# Reshaping a minibinder against a minor capsid protein

The starting design was a helical minibinder of 83 residues, which rested its first and third helices against a minor capsid protein from Bacillota, or possibly one domain of it.

Target sequence: MNIAKDISTLLQSITNNICIDEMQDDGTDNCITVYHSGGNKPQYFFGGTKQIENPSIQVRVRHQNRKDALNWCYKVKNILDGKSNFTINNNNYILVTLSSDILNLGRDNQGRVHYSLNFNIQVTRNN

Starting binder: SRSFLEEFGLLLNEILQKFLESKDLTKKSIEKALKELRKEYKKMKKKVEGDKRALKILKRMARNFLKDIIKLVKSLRENSENQ

A model of the two together, with the target as the first chain:
């Protein structure tokens, strides 16, 4: 189960430059990176037939232009916040919600703007 | 409000999984699912009343569910034309 990779496929309409769990300093300047960021304990149903997992992800936007970076952040938010009941790679995503809104992280040593958004996810695996 | 939305999401998931497993998409079964959706949506709308963000998410969840049911019905009708 790779939650960050699955969620990243939903963001391809924003850019093709998407990374998982690692952002290369010498990589493409204008990119989105999706990180696994922990989460809460799984919920177990009595009888053991279905387990609901509660992972979290962080979406990091890196861009040379601040206005474009912020536009990308709003696109991420509009796609993900409240998205529900979809399946990717046999993982059934029940609900994705924004847990931390757009956070300005400043510029890196190459002058690129960074923003982050955090999402909580409720997911189970199909049999 | 988050917990109510999660409860609604679990209910929608349960309804959808029953359809996928049974593949019973008769008119009667669809009408039953839509009645259940409307009933639960009304209950959750009342529970999150006054929280504009939660209401927006609740509406998106319901619309997404209806869209999925419509796609599933279209798919099964197209396959049955070859009988």
């Amino acid at each position: 189960m790779n939650i960050a990779k699955d969620i990243s496929t939903l963001l391809q309409s924003i850019t093709n430059n998407i990374c998982i769990d690692e952002m290369q300093d010498d990589g493409t300047d204008n990119c989105i990176t999706v990180y696994h960021s922990g989460g809460n304990k799984p919920q177990y149903f009595f009888g053991g037939t279905k387990q609901i997992e509660n992972p979290s992800i962080q979406v990091r936007v890196r861009h040379q232009n601040r206005k474009d970076a912020l536009n990308w952040c709003y696109k991420v938010k509009n796609i993900l916040d409240g998205k529900s009941n979809f399946t990717i790679n046999n993982n059934n995503y029940i609900l994705v919600t924004l847990s931390s809104d757009i956070l300005n992280l400043g510029r890196d040593n190459q002058g690129r703007v960074h923003y982050s958004l955090n999402f909580n996810i409720q997911v189970t695996r199909n049999n | 409000s988050r917990s109510f939305l999660e409860e609604f999401g679990l209910l929608l998931n349960e309804i959808l999984q029953k359809f996928l497993e049974s593949k019973d998409l008769t008119k009667k079964s669809i009408e039953k699912a839509l009645k259940e959706l409307r009933k639960e949506y009304k209950k959750m709308k009342k529970k999150v009343e006054g929280d504009k963000r939660a209401l927006k998410i609740l509406k998106r969840m319901a619309r997404n569910f209806l869209k999925d049911i419509i796609k599933l019905v279209k798919s099964l009708r197209e396959n049955s034309e070859n009988q």

From helix 1, the binder's Glu6 lay against the target's Gln122, Leu10 against Ile52 and Gln122, and Asn13 against Ile94, with a hydrogen bond to Asn92. From helix 3, Arg53 formed a salt bridge with the target's Asp81, while Ile57, Arg60, Met61 and Asn64 lined the stretch from Asn78 to Ser84.

All structures and binding effects here came from calculation, not experiment. Each candidate was compared with the parent sequence, the best design up to that point.

## L12N

L12N weakened predicted binding. The binder's Leu12, in helix 1, had only grazed the target's Asn85, and the candidate could not be placed reliably. Asparagine is a poorer helix former than leucine, which may have mattered more than that faint contact.

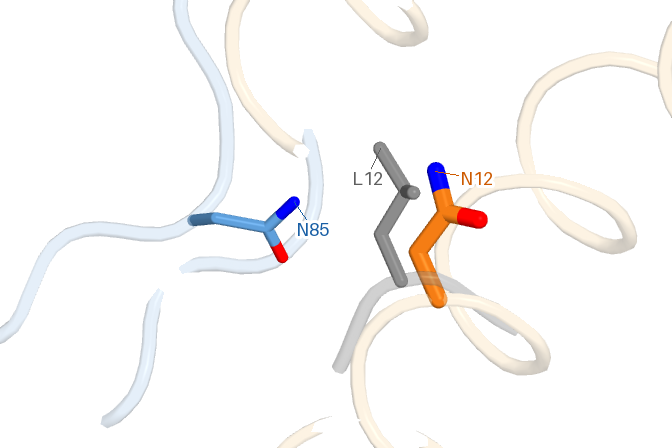
L12N beside the target's Asn85, with the old side chain gray, the new one orange and target residues blue. Throughout, dashed lines are the polar contacts of just the one model drawn; the text goes by what most predictions agree on, which may be fewer bonds.

## E6D

E6D was strongly disfavored by the calculation. The binder's Glu6 had rested on the target's Gln122, and with aspartate no dependable pose emerged. The charge was the same, suggesting that lost reach or helix stability was responsible.

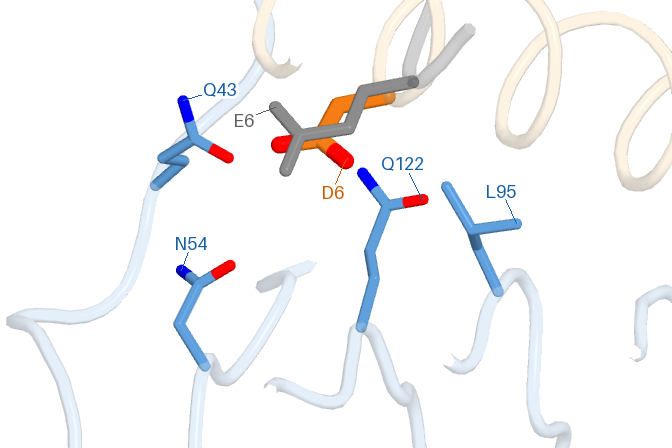
E6D with the target's Asn54, Leu95 and Gln122.

## M61I

With M61I, predicted binding fell sharply. The binder's Met61, in helix 3, had lain across the target's Ser84 and Leu95. The new pose was uncertain, but stiff, branched isoleucine plausibly fitted poorly where flexible methionine had settled.

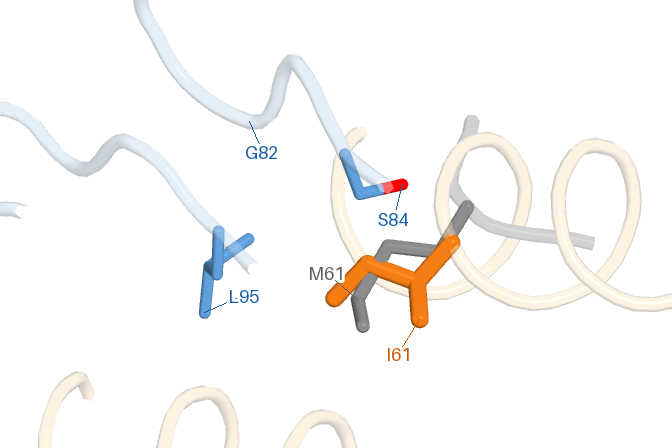
M61I with the target's Gly82, Ser84 and Leu95.

## N64D

N64D greatly improved predicted binding and was carried forward. The binder's Asn64, in helix 3, had hydrogen-bonded to the backbone of the target's Ser84, whereas aspartate made no lasting contact. The contacts therefore did not explain the gain, though that bond was evidently dispensable in the model.

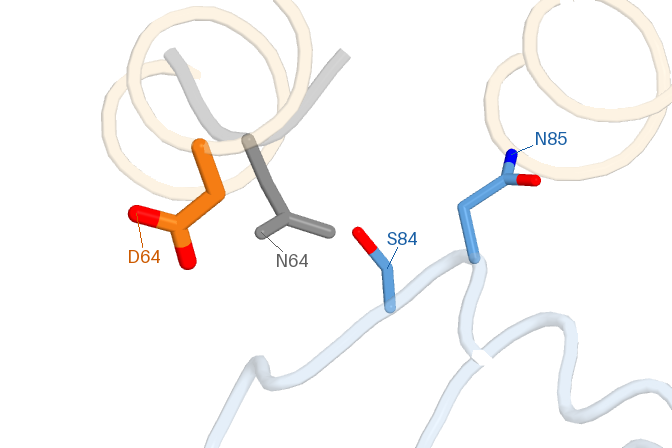
N64D near the target's Ser84 and Asn85.

## L12Q/R53H

L12Q/R53H was favored by the calculation and became the parent sequence. Gln12 turned a glancing contact with the target's Asn85 into a hydrogen bond, perhaps because it offered an amide on a longer arm than asparagine had. His53 gave up arginine's salt bridge to the target's Asp81 and its bond to the Leu98 backbone, instead hydrogen-bonding to Asp81 and resting against it. Neither mutation could be credited alone.

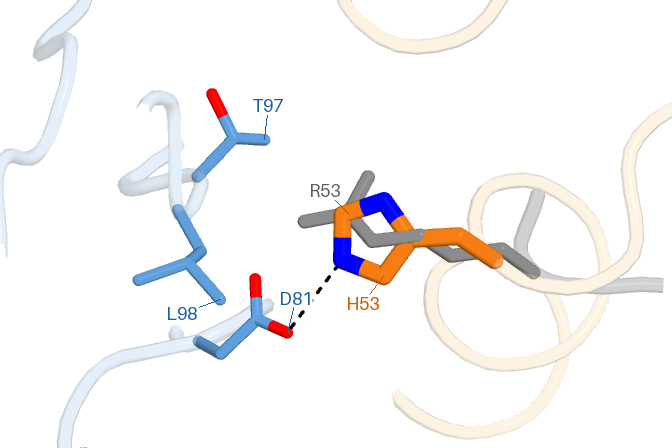
R53H with the target's Asp81, Thr97 and Leu98.

## G9A/H53M

G9A/H53M was much less likely to bind, by the model. In helix 1, Gly9 had skimmed the target's Asn85 and Ile94, and alanine pressed onto Ile94 and Leu95. Met53 lost the hydrogen bond to the target's Asp81 and hardly reached it. Leaving that carboxylate without its partner may have been costly, although the added methyl could also have crowded the interface.

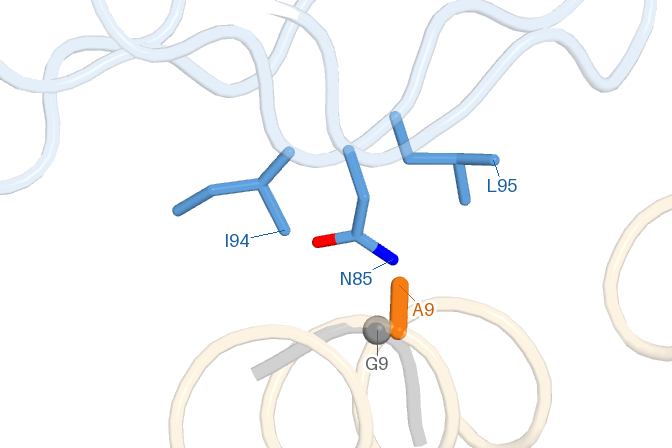
G9A with the target's Asn85, Ile94 and Leu95.

## E6T/R60V/M61F

Predicted binding was far weaker for E6T/R60V/M61F. The binder's Arg60 had hydrogen-bonded to the backbone of the target's Asn78, Ile79 and Asp81, at the end of a helix, and leaned on Gly82 and Lys83. Valine cannot make such bonds. The contacts of Glu6 with Gln122 and Met61 with Leu95 were also at stake, and without a credible pose the causes could not be separated.

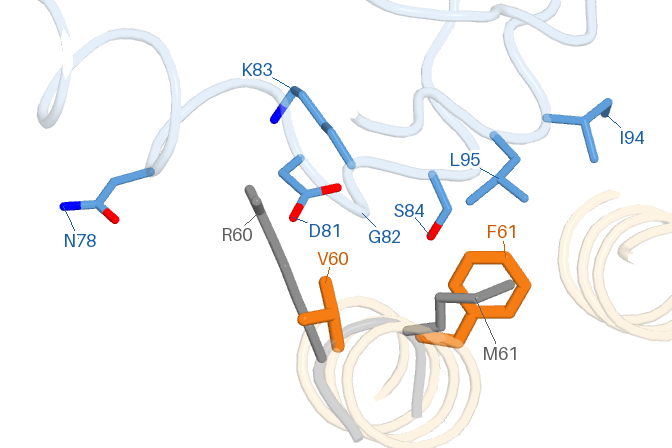
R60V/M61F with the target's Asn78, Asp81, Lys83 and Leu95.

## L5W/R60K

L5W/R60K was expected to hurt binding badly, and its placement was unresolved. Bulky tryptophan replaced a helix 1 leucine that had just brushed the target's Leu95. Lysine kept the charge at position 60, but lacks arginine's broad guanidinium group for bridging backbone carbonyls. Either change could have been responsible.

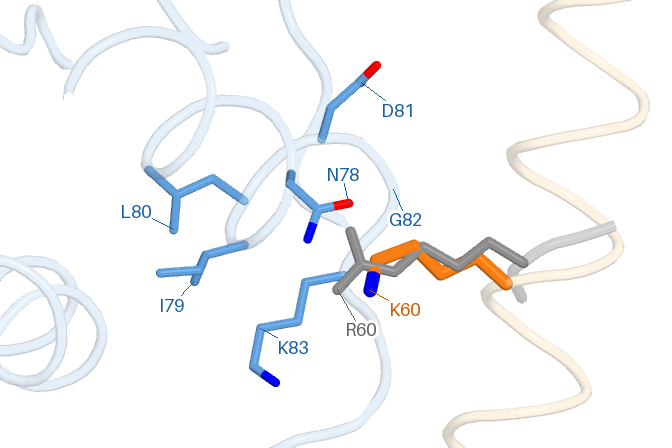
R60K beside the target's Asn78 through Lys83.

## N13H

N13H left predicted binding essentially unchanged, so Asn13 stayed. Histidine kept a backbone hydrogen bond with the target's Asn85 and the contact with Ile94, but lost the other bonds to Asn85 and Asn92. Its ring rested on Asn92, perhaps compensating.

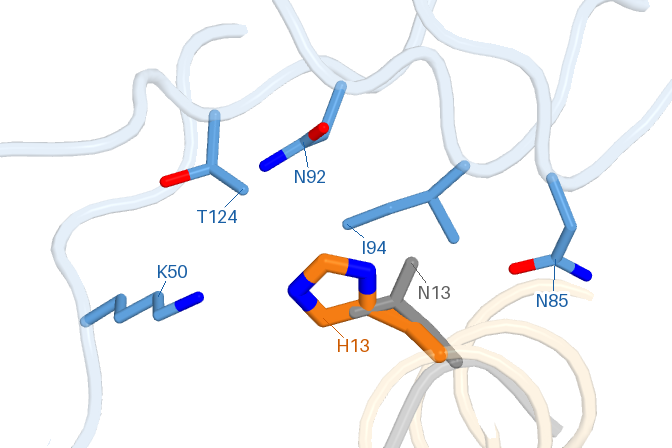
N13H with the target's Asn85, Asn92 and Ile94.

## L5M/L10Y/Q17N

L5M/L10Y/Q17N reduced predicted binding. Met5 only skimmed the target's Leu95 and Thr97, and Asn17, like glutamine before it, scarcely met Asn92. The clearest change was that Tyr10 kept the target's Ile52 but lost Ile94. Leucine may have suited that hydrophobic patch better, though the mutation was not isolated.

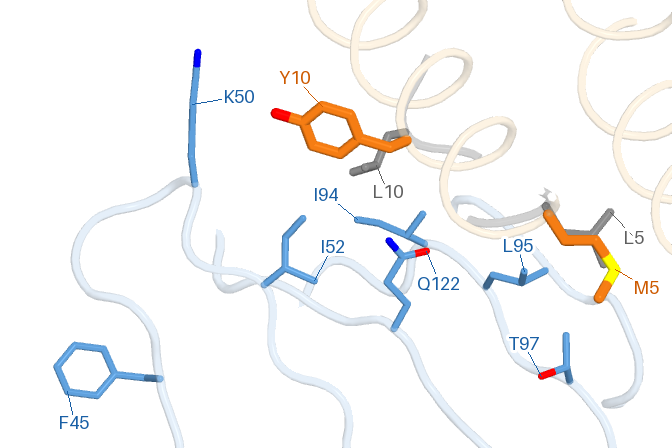
L5M/L10Y with the target's Ile52, Ile94, Leu95 and Thr97.

## L5R

The calculation heavily disfavored L5R and gave no trustworthy pose. The binder's Leu5 had made little contact with the target's Leu95, but a long, charged side chain may have been hard to accommodate beside that nonpolar residue.

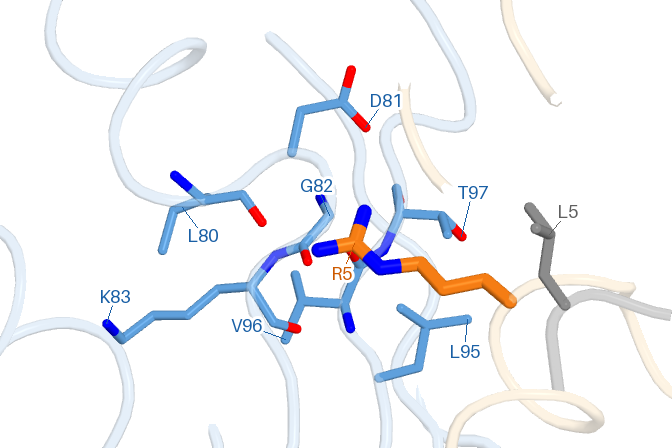
L5R laid onto the parent's pose, with the target's Asp81, Leu95 and Thr97.

## R2Q/Q12I/D68F

R2Q/Q12I/D68F was less likely to bind, by the model. At the start of helix 1, Gln2 exchanged arginine's contact with the target's Asn120 for a hydrogen bond to Thr97. In helix 3, Phe68 settled on Asn85, which aspartate had only grazed, and Asp64 bonded to the Ser84 backbone. However, Ile12 lost the hydrogen bond to Asn85, and His53 no longer packed against Asp81. Those losses may have outweighed the gains.

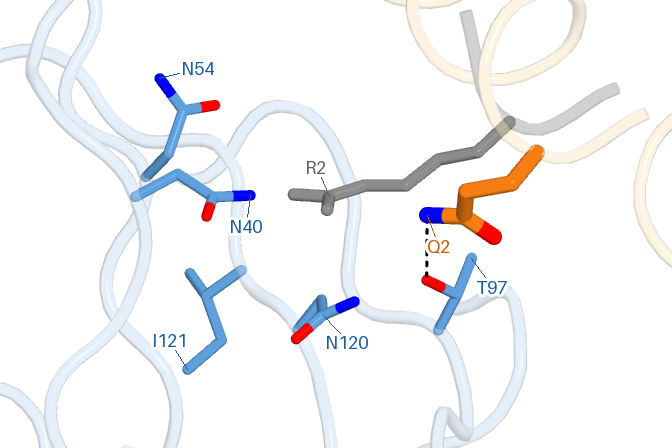
R2Q with the target's Thr97 and Asn120.

## L5F

L5F made predicted binding much weaker, with no reliable pose. Phenylalanine preserved the nonpolar character beside the target's Leu95, so charge could not explain every loss here. Leucine's shape probably mattered, either at the interface or within the binder's fold.

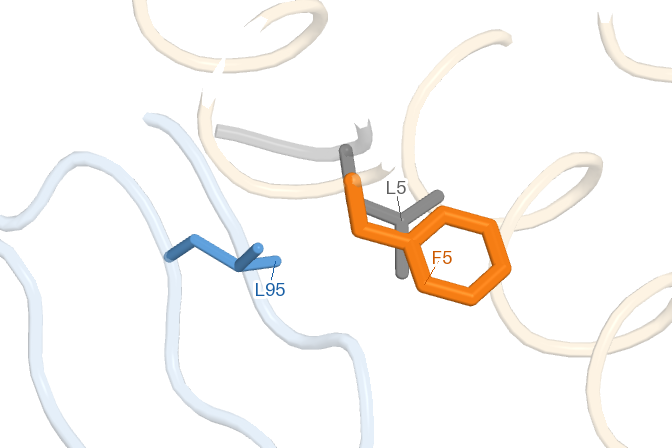
L5F beside the target's Leu95.

## H53F/R60A

A large drop in predicted binding followed H53F/R60A. Phenylalanine could not supply histidine's hydrogen bond to the target's Asp81, nor alanine arginine's bonds to the nearby backbone. The pose was uncertain, but losing both polar anchors was a plausible cause.

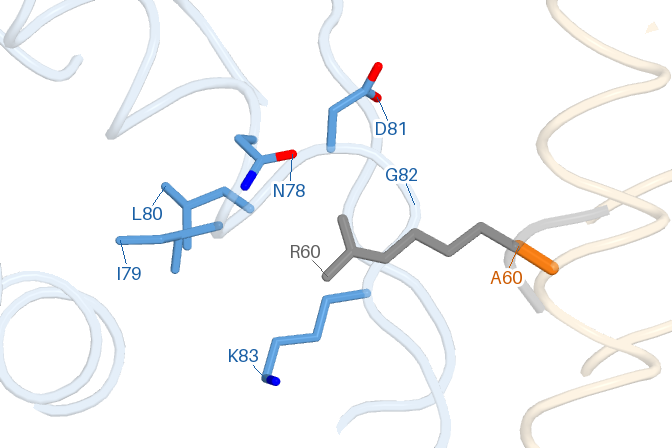
R60A beside the target's Asn78 through Lys83.

## R2A/L5Y/L10I

R2A/L5Y/L10I was expected to hurt binding severely. Ala2 lost the target's Asn120, Tyr5 made fuller contact with Leu95 and Thr97, and Ile10 traded Ile94 for Phe45 while keeping Ile52. The contacts singled out no cause, and the extra packing at position 5 did not rescue the candidate.

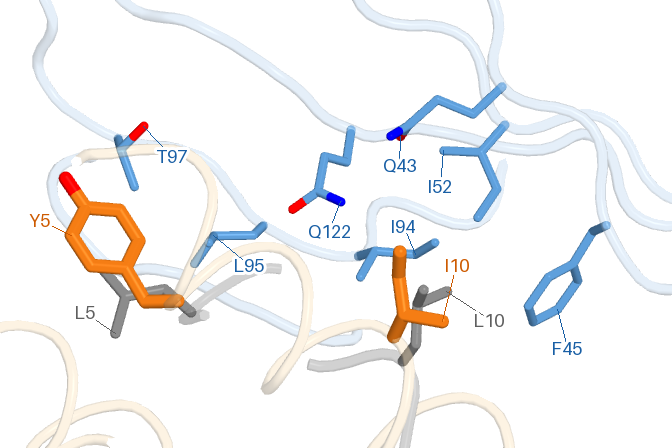
L5Y/L10I with the target's Phe45, Ile52, Leu95 and Thr97.

## E6Q/E14N/I57V

Predicted binding was stronger with E6Q/E14N/I57V, which became the parent sequence. Gln6 kept glutamate's length and its contact with the target's Gln122, and added a hydrogen bond to Asn54. Position 14 had no steady contact before or after. In helix 3, the smaller Val57 kept Gly82 but released Asp81 and Thr97. Meanwhile the binder's Leu16 met Asn85 and His53 met Leu98. The new bond and a subtle reseating may both have helped.

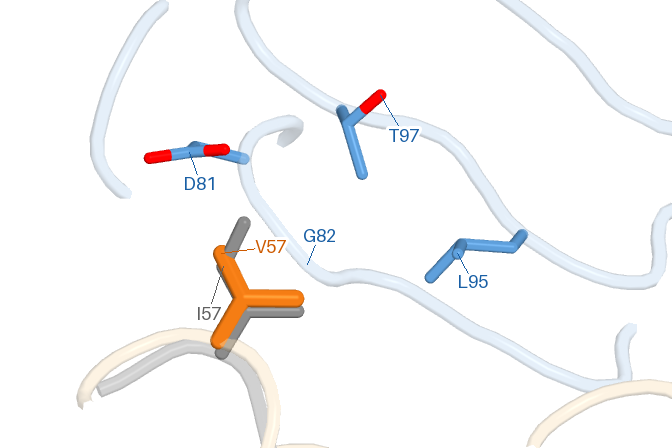
I57V with the target's Asp81, Gly82 and Thr97.

## V57A/R60L/M61R

V57A/R60L/M61R greatly reduced predicted binding and left the pose undetermined. Alanine offered less surface to the target's Gly82, leucine lacked arginine's hydrogen-bond donors, and Arg61 brought charge to the position facing Leu95. Any of these could have unsettled helix 3.

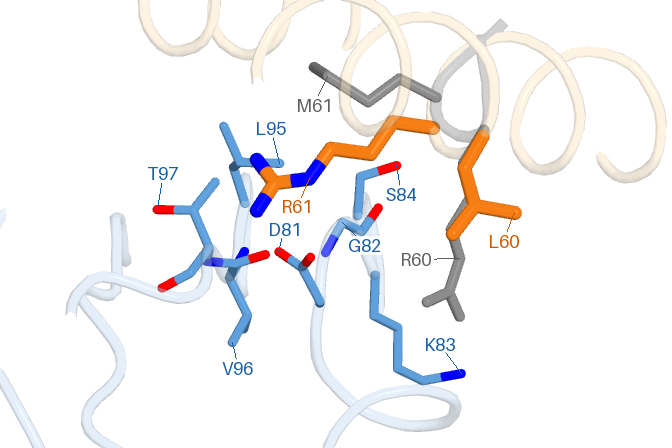
R60L/M61R laid onto the parent's pose, with the target's Asp81, Lys83 and Leu95.

## What this target wants from a binder

The best design carried E6Q/L12Q/E14N/R53H/I57V/N64D. Its predicted binding was far stronger than at the start, and its interface was modelled with confidence.

Final binder: SRSFLQEFGLLQNNILQKFLESKDLTKKSIEKALKELRKEYKKMKKKVEGDKHALKVLKRMARDFLKDIIKLVKSLRENSENQ

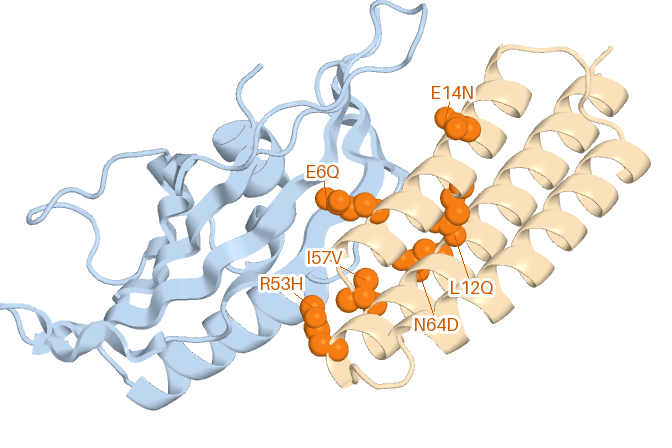
The final complex, with the target pale blue, the binder pale orange and side chains that differ from the start as orange spheres.

On helix 1, the predictions favored long, neutral amides: Gln6 for the target's Asn54 and Gln122, and Gln12 for Asn85, although each arrived with other mutations. Asn13 bonded to Asn85 and Asn92, with histidine tolerated there. Leu10 covered Phe45 and Ile52, supported by Arg2 on Asn120 and Leu16 on Asn85.

On helix 3, they favored a hydrogen-bonding His53 at the target's Asp81, a compact Val57 over Gly82, and a flexible, nonpolar Met61 on Leu95. Arg60 engaged the backbone despite the like charge of nearby Lys83, and every candidate replacing it fared far worse, though none changed it alone. Asp64 brought a large predicted gain without any steady contact.

The predictions argued against short polar residues at 6 and 12, branching at 61, nonpolar replacements at 53, and aromatic or charged replacements for Leu5. Even a residue that hardly met the target could matter greatly in the model.